# Fitting a minibinder to a Nitrospira repeat protein

How can a small protein cover a helical surface where greasy side chains lie beside polar and charged ones? It must shield the nonpolar groups from water without stranding a buried charge or leaving a polar group unpaired. That is the problem at this site on a tetratricopeptide repeat protein from Nitrospira, which an 85-residue minibinder meets with its first and third helices.

Target sequence: MSVGSTGESVRPSPLPKEDWLVRLARLQALLTACPSDLLSRCELAALLETMDMYEEALIHWKVVIDLDANHLNAREGVVRCHQKTGLYPRSAG

Starting binder: DLLEKIFKMLREHLKEIKNKYGFNSPKFNAALEEFNKESKEKIKKFKEETKDVNDEEYEKKKFSESKEIARLYLKVQEIFEEELQ

Folding the sequences together gives this model.
Amino acid sequence: MSVGSTGESVRPSPLPKEDWLVRLARLQALLTACPSDLLSRCELAALLETMDMYEEALIHWKVVIDLDANHLNAREGVVRCHQKTGLYPRSAG
Amino acid sequence: DLLEKIFKMLREHLKEIKNKYGFNSPKFNAALEEFNKESKEKIKKFKEETKDVNDEEYEKKKFSESKEIARLYLKVQEIFEEELQ
């Protein structure tokens, strides 16, 4: 039972740069086909946030909120990303 | 070369959007051209800057440049989504 395969306990950065970009492209392809796919949109926003791309992540969290105003994870995502980008001017627009 | 493979993969996806969905706006085409031009410049710069660096610095620069290429890609995707509405 404790032999082999628990998998999760010793996994250093499992996402090489290539792997996260393959995921990015797959998520974008899904969203191209179905722009209202909240699950994929959240996965894209979370991926971008993991990569410290907070301005980009914020865009997609806000799209989730536009589609579901009570989406807790997206509201939390907006807060986190604003905290990270609040040091730079936001577009007034 | 990993950055070149990444760039080619992302470029192919953008070309698929243009061809498969019949999308051909001037704004999208300009952004696609910018993605191509800037990504090639970033790859050239990466190769020059990493000729003589240790593995740690190489991986840092590769990661940083792949994020910049991804940023350009996402900008093109934003334009596509905006113009579909």

All structures and changes in binding described here come from a computer model's assessment of predicted interfaces, and none is measured. Each round makes its swaps in the running best, initially the starting binder.

## Round 1

What happens when binder lysine 60, in helix 3, is changed to glutamine?

The variant scores level with the start. Neither side chain keeps a steady hold on the target, so the lost charge probably has little part in the interface. Lys60 stays.

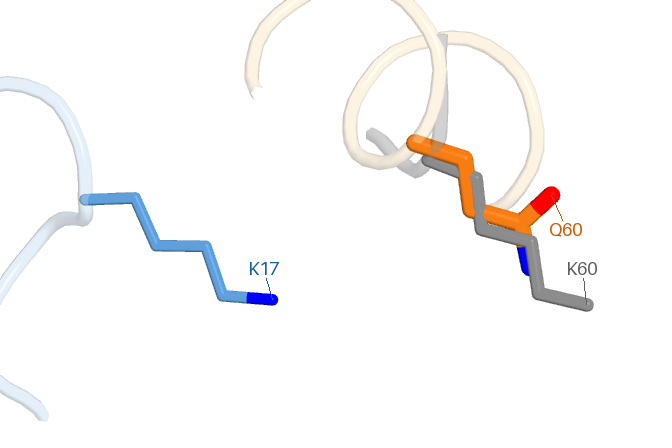
Lysine 60 to glutamine near target Lys17, with the old side chain gray, the new one orange and the target residue blue. Each close-up shows one of several predicted models, with close polar atoms joined by dashes; the text counts only contacts that most of the models share.

## Round 2

How does the binder fare with two swaps in helix 3, glutamate 78 to leucine and phenylalanine 80 to tyrosine?

It is a better predicted binder. Glu78 only grazes target Ile59, whereas leucine rests against it, pairing two nonpolar side chains. Tyr80 keeps the ring contact with target Thr32 and adds a hydrogen bond to that residue's backbone. Either swap could account for the gain, and both are carried forward.

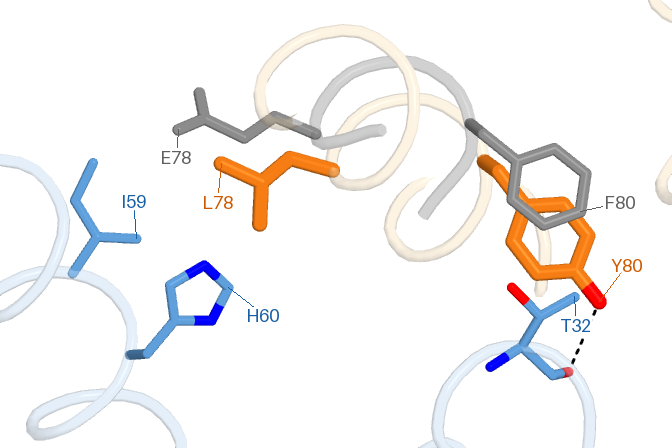
Glutamate 78 to leucine and phenylalanine 80 to tyrosine, with target Thr32, Ile59 and His60.

## Round 3

Changing glutamine 77 to asparagine shortens a helix 3 side chain by one carbon. What is the effect?

The design scores above the running best and replaces it. Both amides lie against target Gln28, but asparagine lacks glutamine's hydrogen bond to target Thr32. Binder Glu81 gains a hydrogen bond to target Gln28, while binder Leu74 loses touch with that residue and binder Tyr80 loses its backbone bond. The shorter amide may fit more comfortably, though these mixed changes do not clearly explain the gain.

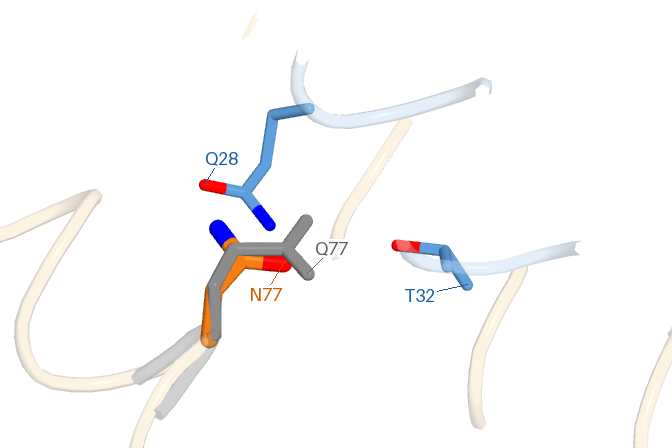
Glutamine 77 to asparagine, with target Gln28 and Thr32.

## Round 4

What comes of changing lysine 47 to alanine in helix 2?

Predicted binding is essentially unchanged. Alanine generally suits a helix, but neither residue has a lasting target contact here, and the swap is not kept.

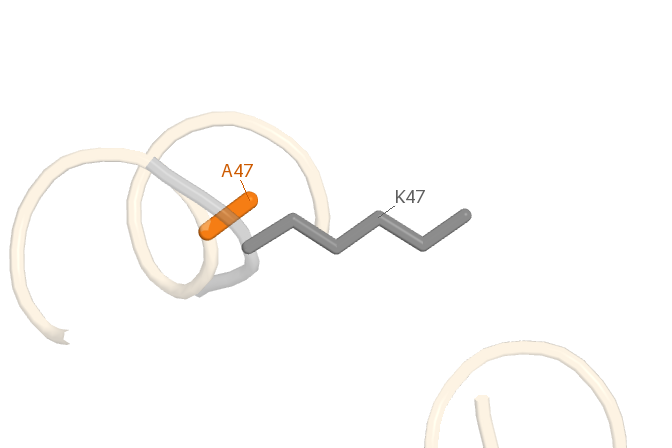
Lysine 47 to alanine, with no target residue near enough to draw.

## Round 5

Where does lysine 67 to arginine, in helix 3, leave the design?

It scores about even with the running best. Lysine lies along target Trp20 and Met53 and donates a hydrogen bond to the backbone of target Met51. Arginine retains the packing without that bond, and binder Leu2 and Lys62 lose their contacts with target Glu18. Another long, positive side chain seems an adequate substitute, but Lys67 remains.

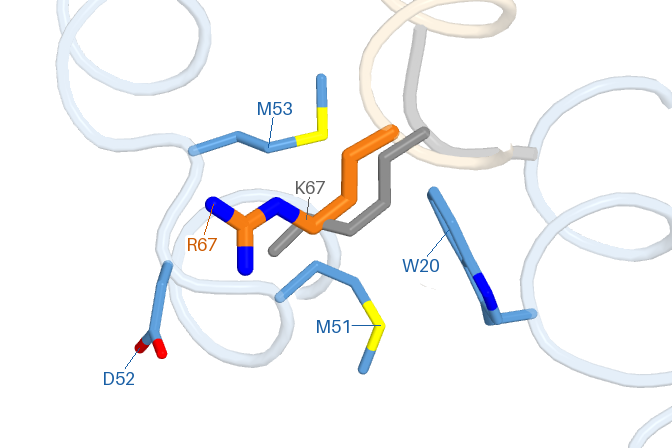
Lysine 67 to arginine, with target Trp20, Met51, Asp52 and Met53.

## Round 6

In helix 1, what does isoleucine 6 to threonine do?

The result is neither a better nor a poorer predicted binder. Both residues touch target Leu21. Threonine is smaller and more polar, but its branched shape and methyl group may preserve enough of that contact. Ile6 is retained.

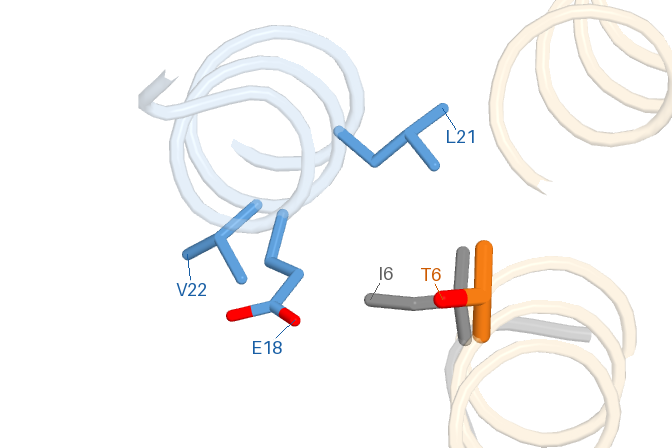
Isoleucine 6 to threonine, with target Glu18, Leu21 and Val22.

## Round 7

What follows when lysine 37 to valine, in helix 2, is paired with leucine 84 to glutamine, in helix 3?

The pair scores on a par with the running best. Position 37 has no stable target contact with either residue, and Gln84 gives up only a glancing touch on target Pro35. The links from binder Leu2 and Lys62 to target Glu18 again disappear without evident cost. Neither swap is kept.

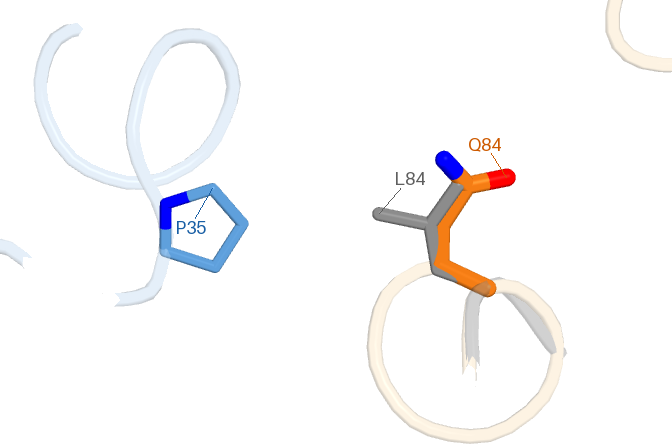
Leucine 84 to glutamine, with target Pro35.

## Round 8

How does the design respond to glutamate 81 to lysine, in helix 3?

It is a poorer predicted binder. Glu81 forms a salt bridge with target Arg41 and a hydrogen bond with target Gln28. Lysine loses both and leans on target Val63 instead. A positive side chain cannot pair with arginine as the carboxylate does, and the new contact apparently fails to compensate. Glu81 stays.

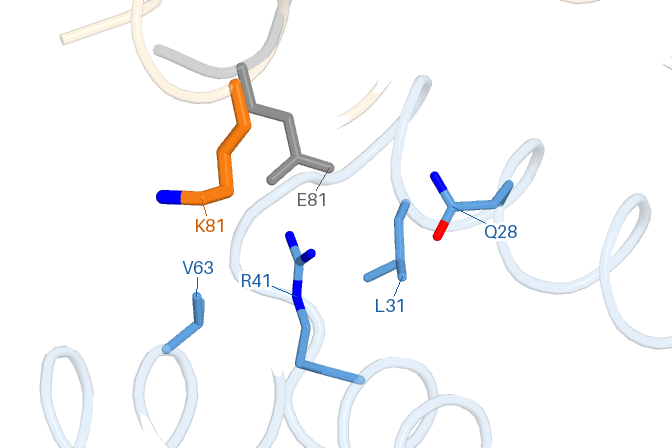
Glutamate 81 to lysine, with target Gln28, Leu31, Arg41 and Val63.

## Round 9

What is the result of leucine 14 to valine in helix 1, together with phenylalanine 63 to methionine in helix 3?

Predicted binding holds steady. Neither residue at position 14 engages the target consistently. Phe63 meets target Lys17 and Met51, while the flexible methionine meets target Trp20 and Met51.

Elsewhere, binder Ile6 picks up target Asp19 and Val22, and binder Ser66 picks up target Trp20. The links to target Glu18 go, as does the hydrogen bond from binder Glu81 to target Gln28. Gains and losses may cancel, and the running best stands.

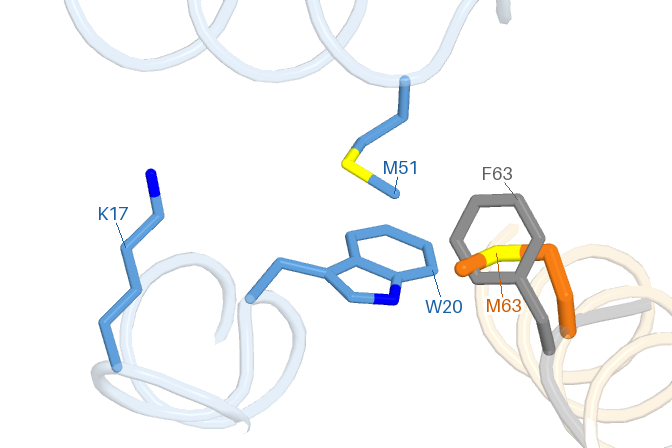
Phenylalanine 63 to methionine, with target Lys17, Trp20 and Met51.

## Round 10

What happens with lysine 67 to aspartate in helix 3?

This variant scores far below the running best and is dropped. It cannot be placed reliably on the target, so its contacts are unknown. Aspartate is probably too short to cover target Trp20 and Met53, and it cannot donate lysine's hydrogen bond to the backbone of target Met51. Nearby target Asp52 may also repel it.

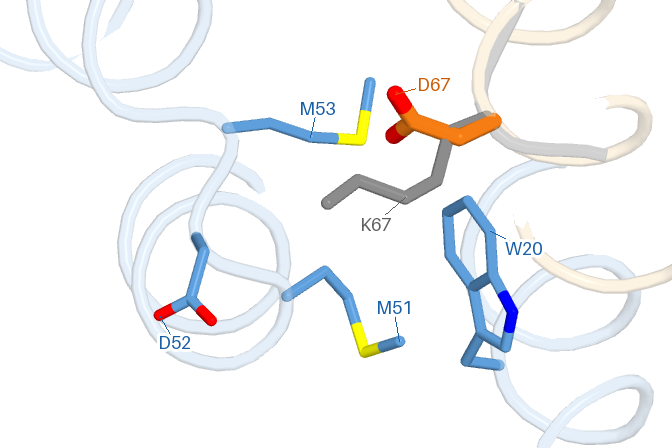
Lysine 67 to aspartate, overlaid on the earlier design's pose, with target Trp20, Met51, Asp52 and Met53.

## Round 11

How does asparagine 77 to tyrosine, also in helix 3, turn out?

The design is a far poorer predicted binder. Tyrosine still touches target Gln28, and it adds hydrogen bonds to the backbones of target Gln28 and Thr32 and to the Thr32 side chain. However, binder Ile17, Lys62 and Leu74 lose contact with target Thr32, Glu18 and Leu48, respectively. The bulky ring may wedge the surfaces apart, costing more than its hydrogen bonds return. Asn77 stays.

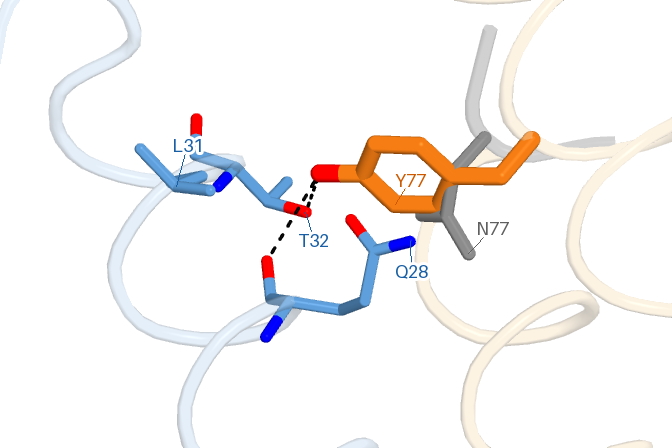
Asparagine 77 to tyrosine, with target Gln28, Leu31 and Thr32.

## Round 12

Tyrosine 80 to phenylalanine restores a starting residue in helix 3. How does that compare?

The two designs score about the same, and Tyr80 remains. Either ring rests on target Thr32, and tyrosine's backbone hydrogen bond is already absent from the running best. The variant also sheds the links to target Glu18. The tie hints that Leu78 supplies the gain in round 2, although binder position 77 differs between the two comparisons.

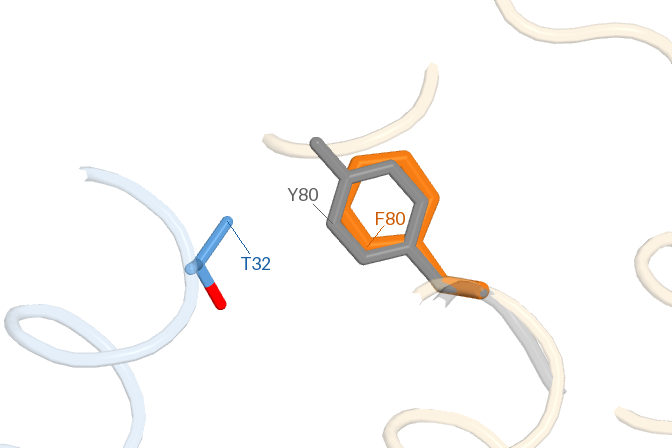
Tyrosine 80 to phenylalanine, with target Thr32.

## Round 13

What does tyrosine 21 to methionine do in helix 1?

It gives a better predicted binder, which becomes the running best. Both side chains sit against target Thr32, so the contact changes lie elsewhere. Binder Leu74 regains target Gln28, binder Asn77 takes over from Glu81 in hydrogen bonding to that glutamine, and binder Tyr80 bonds to the backbone of target Thr32 again. The slimmer, flexible methionine may let helix 3 settle more snugly.

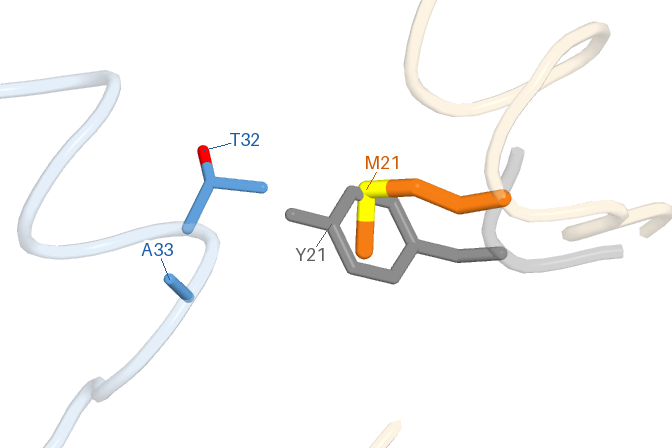
Tyrosine 21 to methionine, with target Thr32 and Ala33.

## Round 14

How do leucine 2 to tyrosine, in helix 1, and leucine 74 to threonine, in helix 3, perform together?

They score below the running best, and neither is kept. Position 2 trades its contact with target Glu18 for packing and a hydrogen bond with target Asp19. Leu74 spans target Gln28, Leu48 and Glu56, of which threonine reaches only Glu56. Binder Phe63 also loses target Lys17. A short polar residue plausibly leaves the space beside target Leu48 underfilled, but neither swap is tested alone.

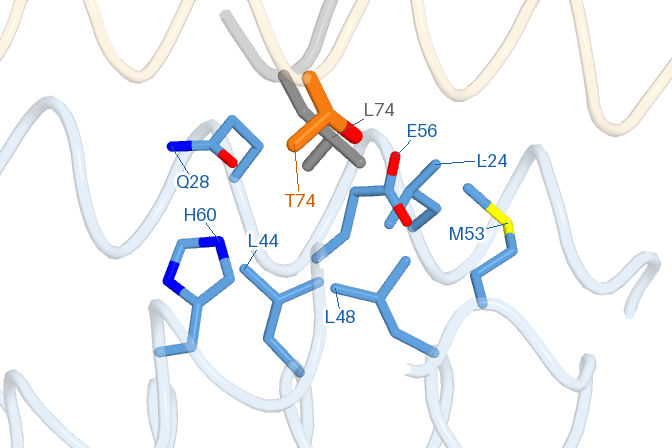
Leucine 74 to threonine, with target residues including Gln28, Leu48 and Glu56.

## Round 15

What comes of combining serine 66 to arginine with tyrosine 80 to glutamine, both in helix 3?

The combination is a poorer predicted binder and is set aside. Ser66 only brushes target Trp20 and Leu21, whereas arginine presses against both and forms a salt bridge with target Asp19. Gln80 loses tyrosine's backbone hydrogen bond and most of its contact with target Thr32, and binder His13 also stops bonding to that threonine.

Binder Phe63 shifts from target Lys17 to Trp20, binder Leu74 gains target Leu24, and binder Leu2 leaves target Glu18. The losses around target Thr32 may outweigh the additions, though the decline cannot be assigned to one swap.

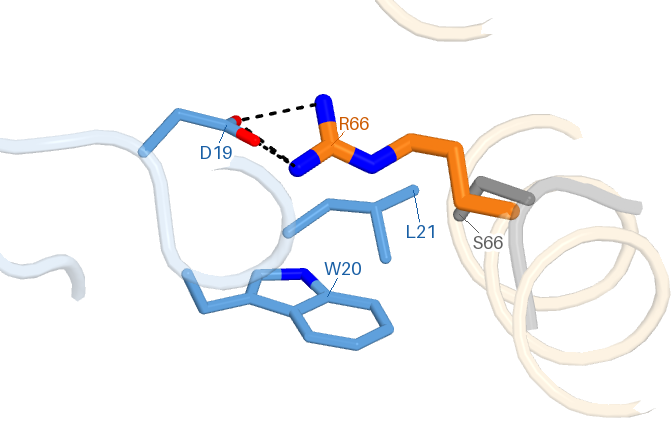
Serine 66 to arginine, with target Asp19, Trp20 and Leu21.

## Round 16

What is the effect of serine 66 to alanine in helix 3?

The variant is a comparable predicted binder. Both small residues skim target Trp20 and Leu21, suggesting that the serine hydroxyl contributes little. Binder Phe63 adds a contact with target Trp20 to no clear benefit, and Ser66 stays.

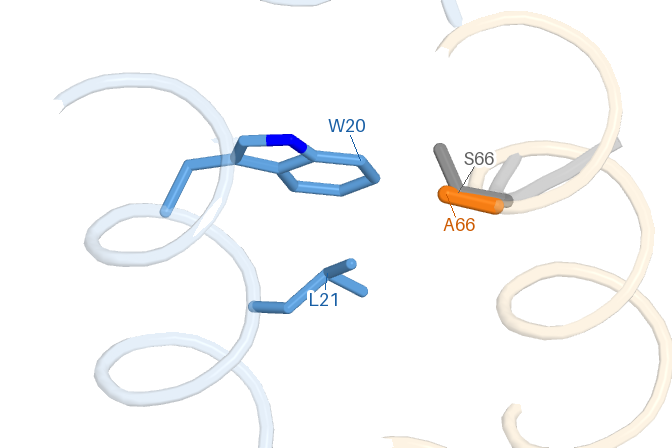
Serine 66 to alanine, with target Trp20 and Leu21.

## Round 17

Where do lysine 67 to glutamine and glutamate 81 to aspartate, both in helix 3, leave the design?

It scores below the running best, so both are dropped. Gln67 keeps the hydrogen bond to the backbone of target Met51 and the contact with target Met53, but loses target Trp20. Asp81 retains the negative charge yet forms no salt bridge with target Arg41, presumably for lack of reach.

Binder Ser66 and Ala70 gain contacts with target Trp20 and Met53, respectively, while binder His13, Ile17 and Met21 lose their links to target Thr32. Either swap, or both, could be responsible.

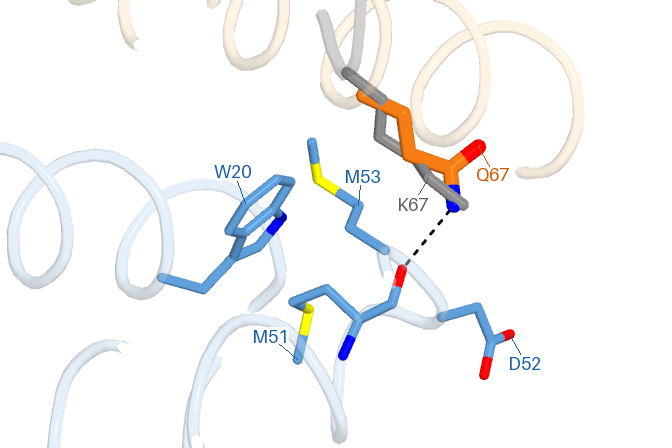
Lysine 67 to glutamine, with target Trp20, Met51, Asp52 and Met53.

## What this target wants from a binder

The best design overall comes from round 13 and carries tyrosine 21 to methionine, glutamine 77 to asparagine, glutamate 78 to leucine and phenylalanine 80 to tyrosine. It is a far better predicted binder than the start, and its interface is modelled with confidence.

Final binder: DLLEKIFKMLREHLKEIKNKMGFNSPKFNAALEEFNKESKEKIKKFKEETKDVNDEEYEKKKFSESKEIARLYLKVNLIYEEELQ

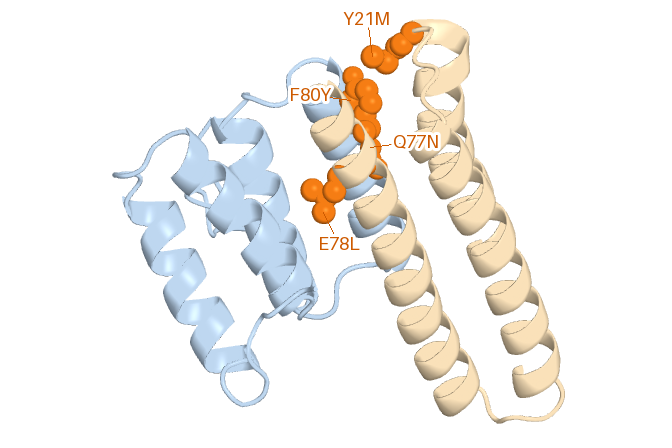
The final complex, with the target pale blue, the binder pale orange and side chains that differ from the start as orange spheres.

Along binder helix 3, the predictions favor a long, positive side chain at position 67 to cover target Trp20 and Met53. They favor leucines at 74 and 78, against target Leu48 and Ile59, though that evidence comes from paired swaps. Position 77 does best with a compact amide beside target Gln28, position 80 appears to suit either aromatic ring tried on target Thr32, and position 81 suits glutamate, which reaches target Arg41.

In binder helix 1, flexible methionine is preferred to tyrosine at position 21, joining binder His13 and Ile17 around target Thr32. Binder Met9, Ala70 and Tyr73 add packing, and binder Arg71 forms a salt bridge with target Glu56, but their preferences are untested. Binder positions 6 and 63 tolerate the alternatives tried, and swaps away from the interface bring no predicted gain.

The predictions argue against reversing the charge at 67 or 81, against a bulky ring at 77 and, more tentatively, against smaller polar residues at 74 or 80. They favor preserving the fit of both helices over adding a hydrogen bond or salt bridge at that fit's expense.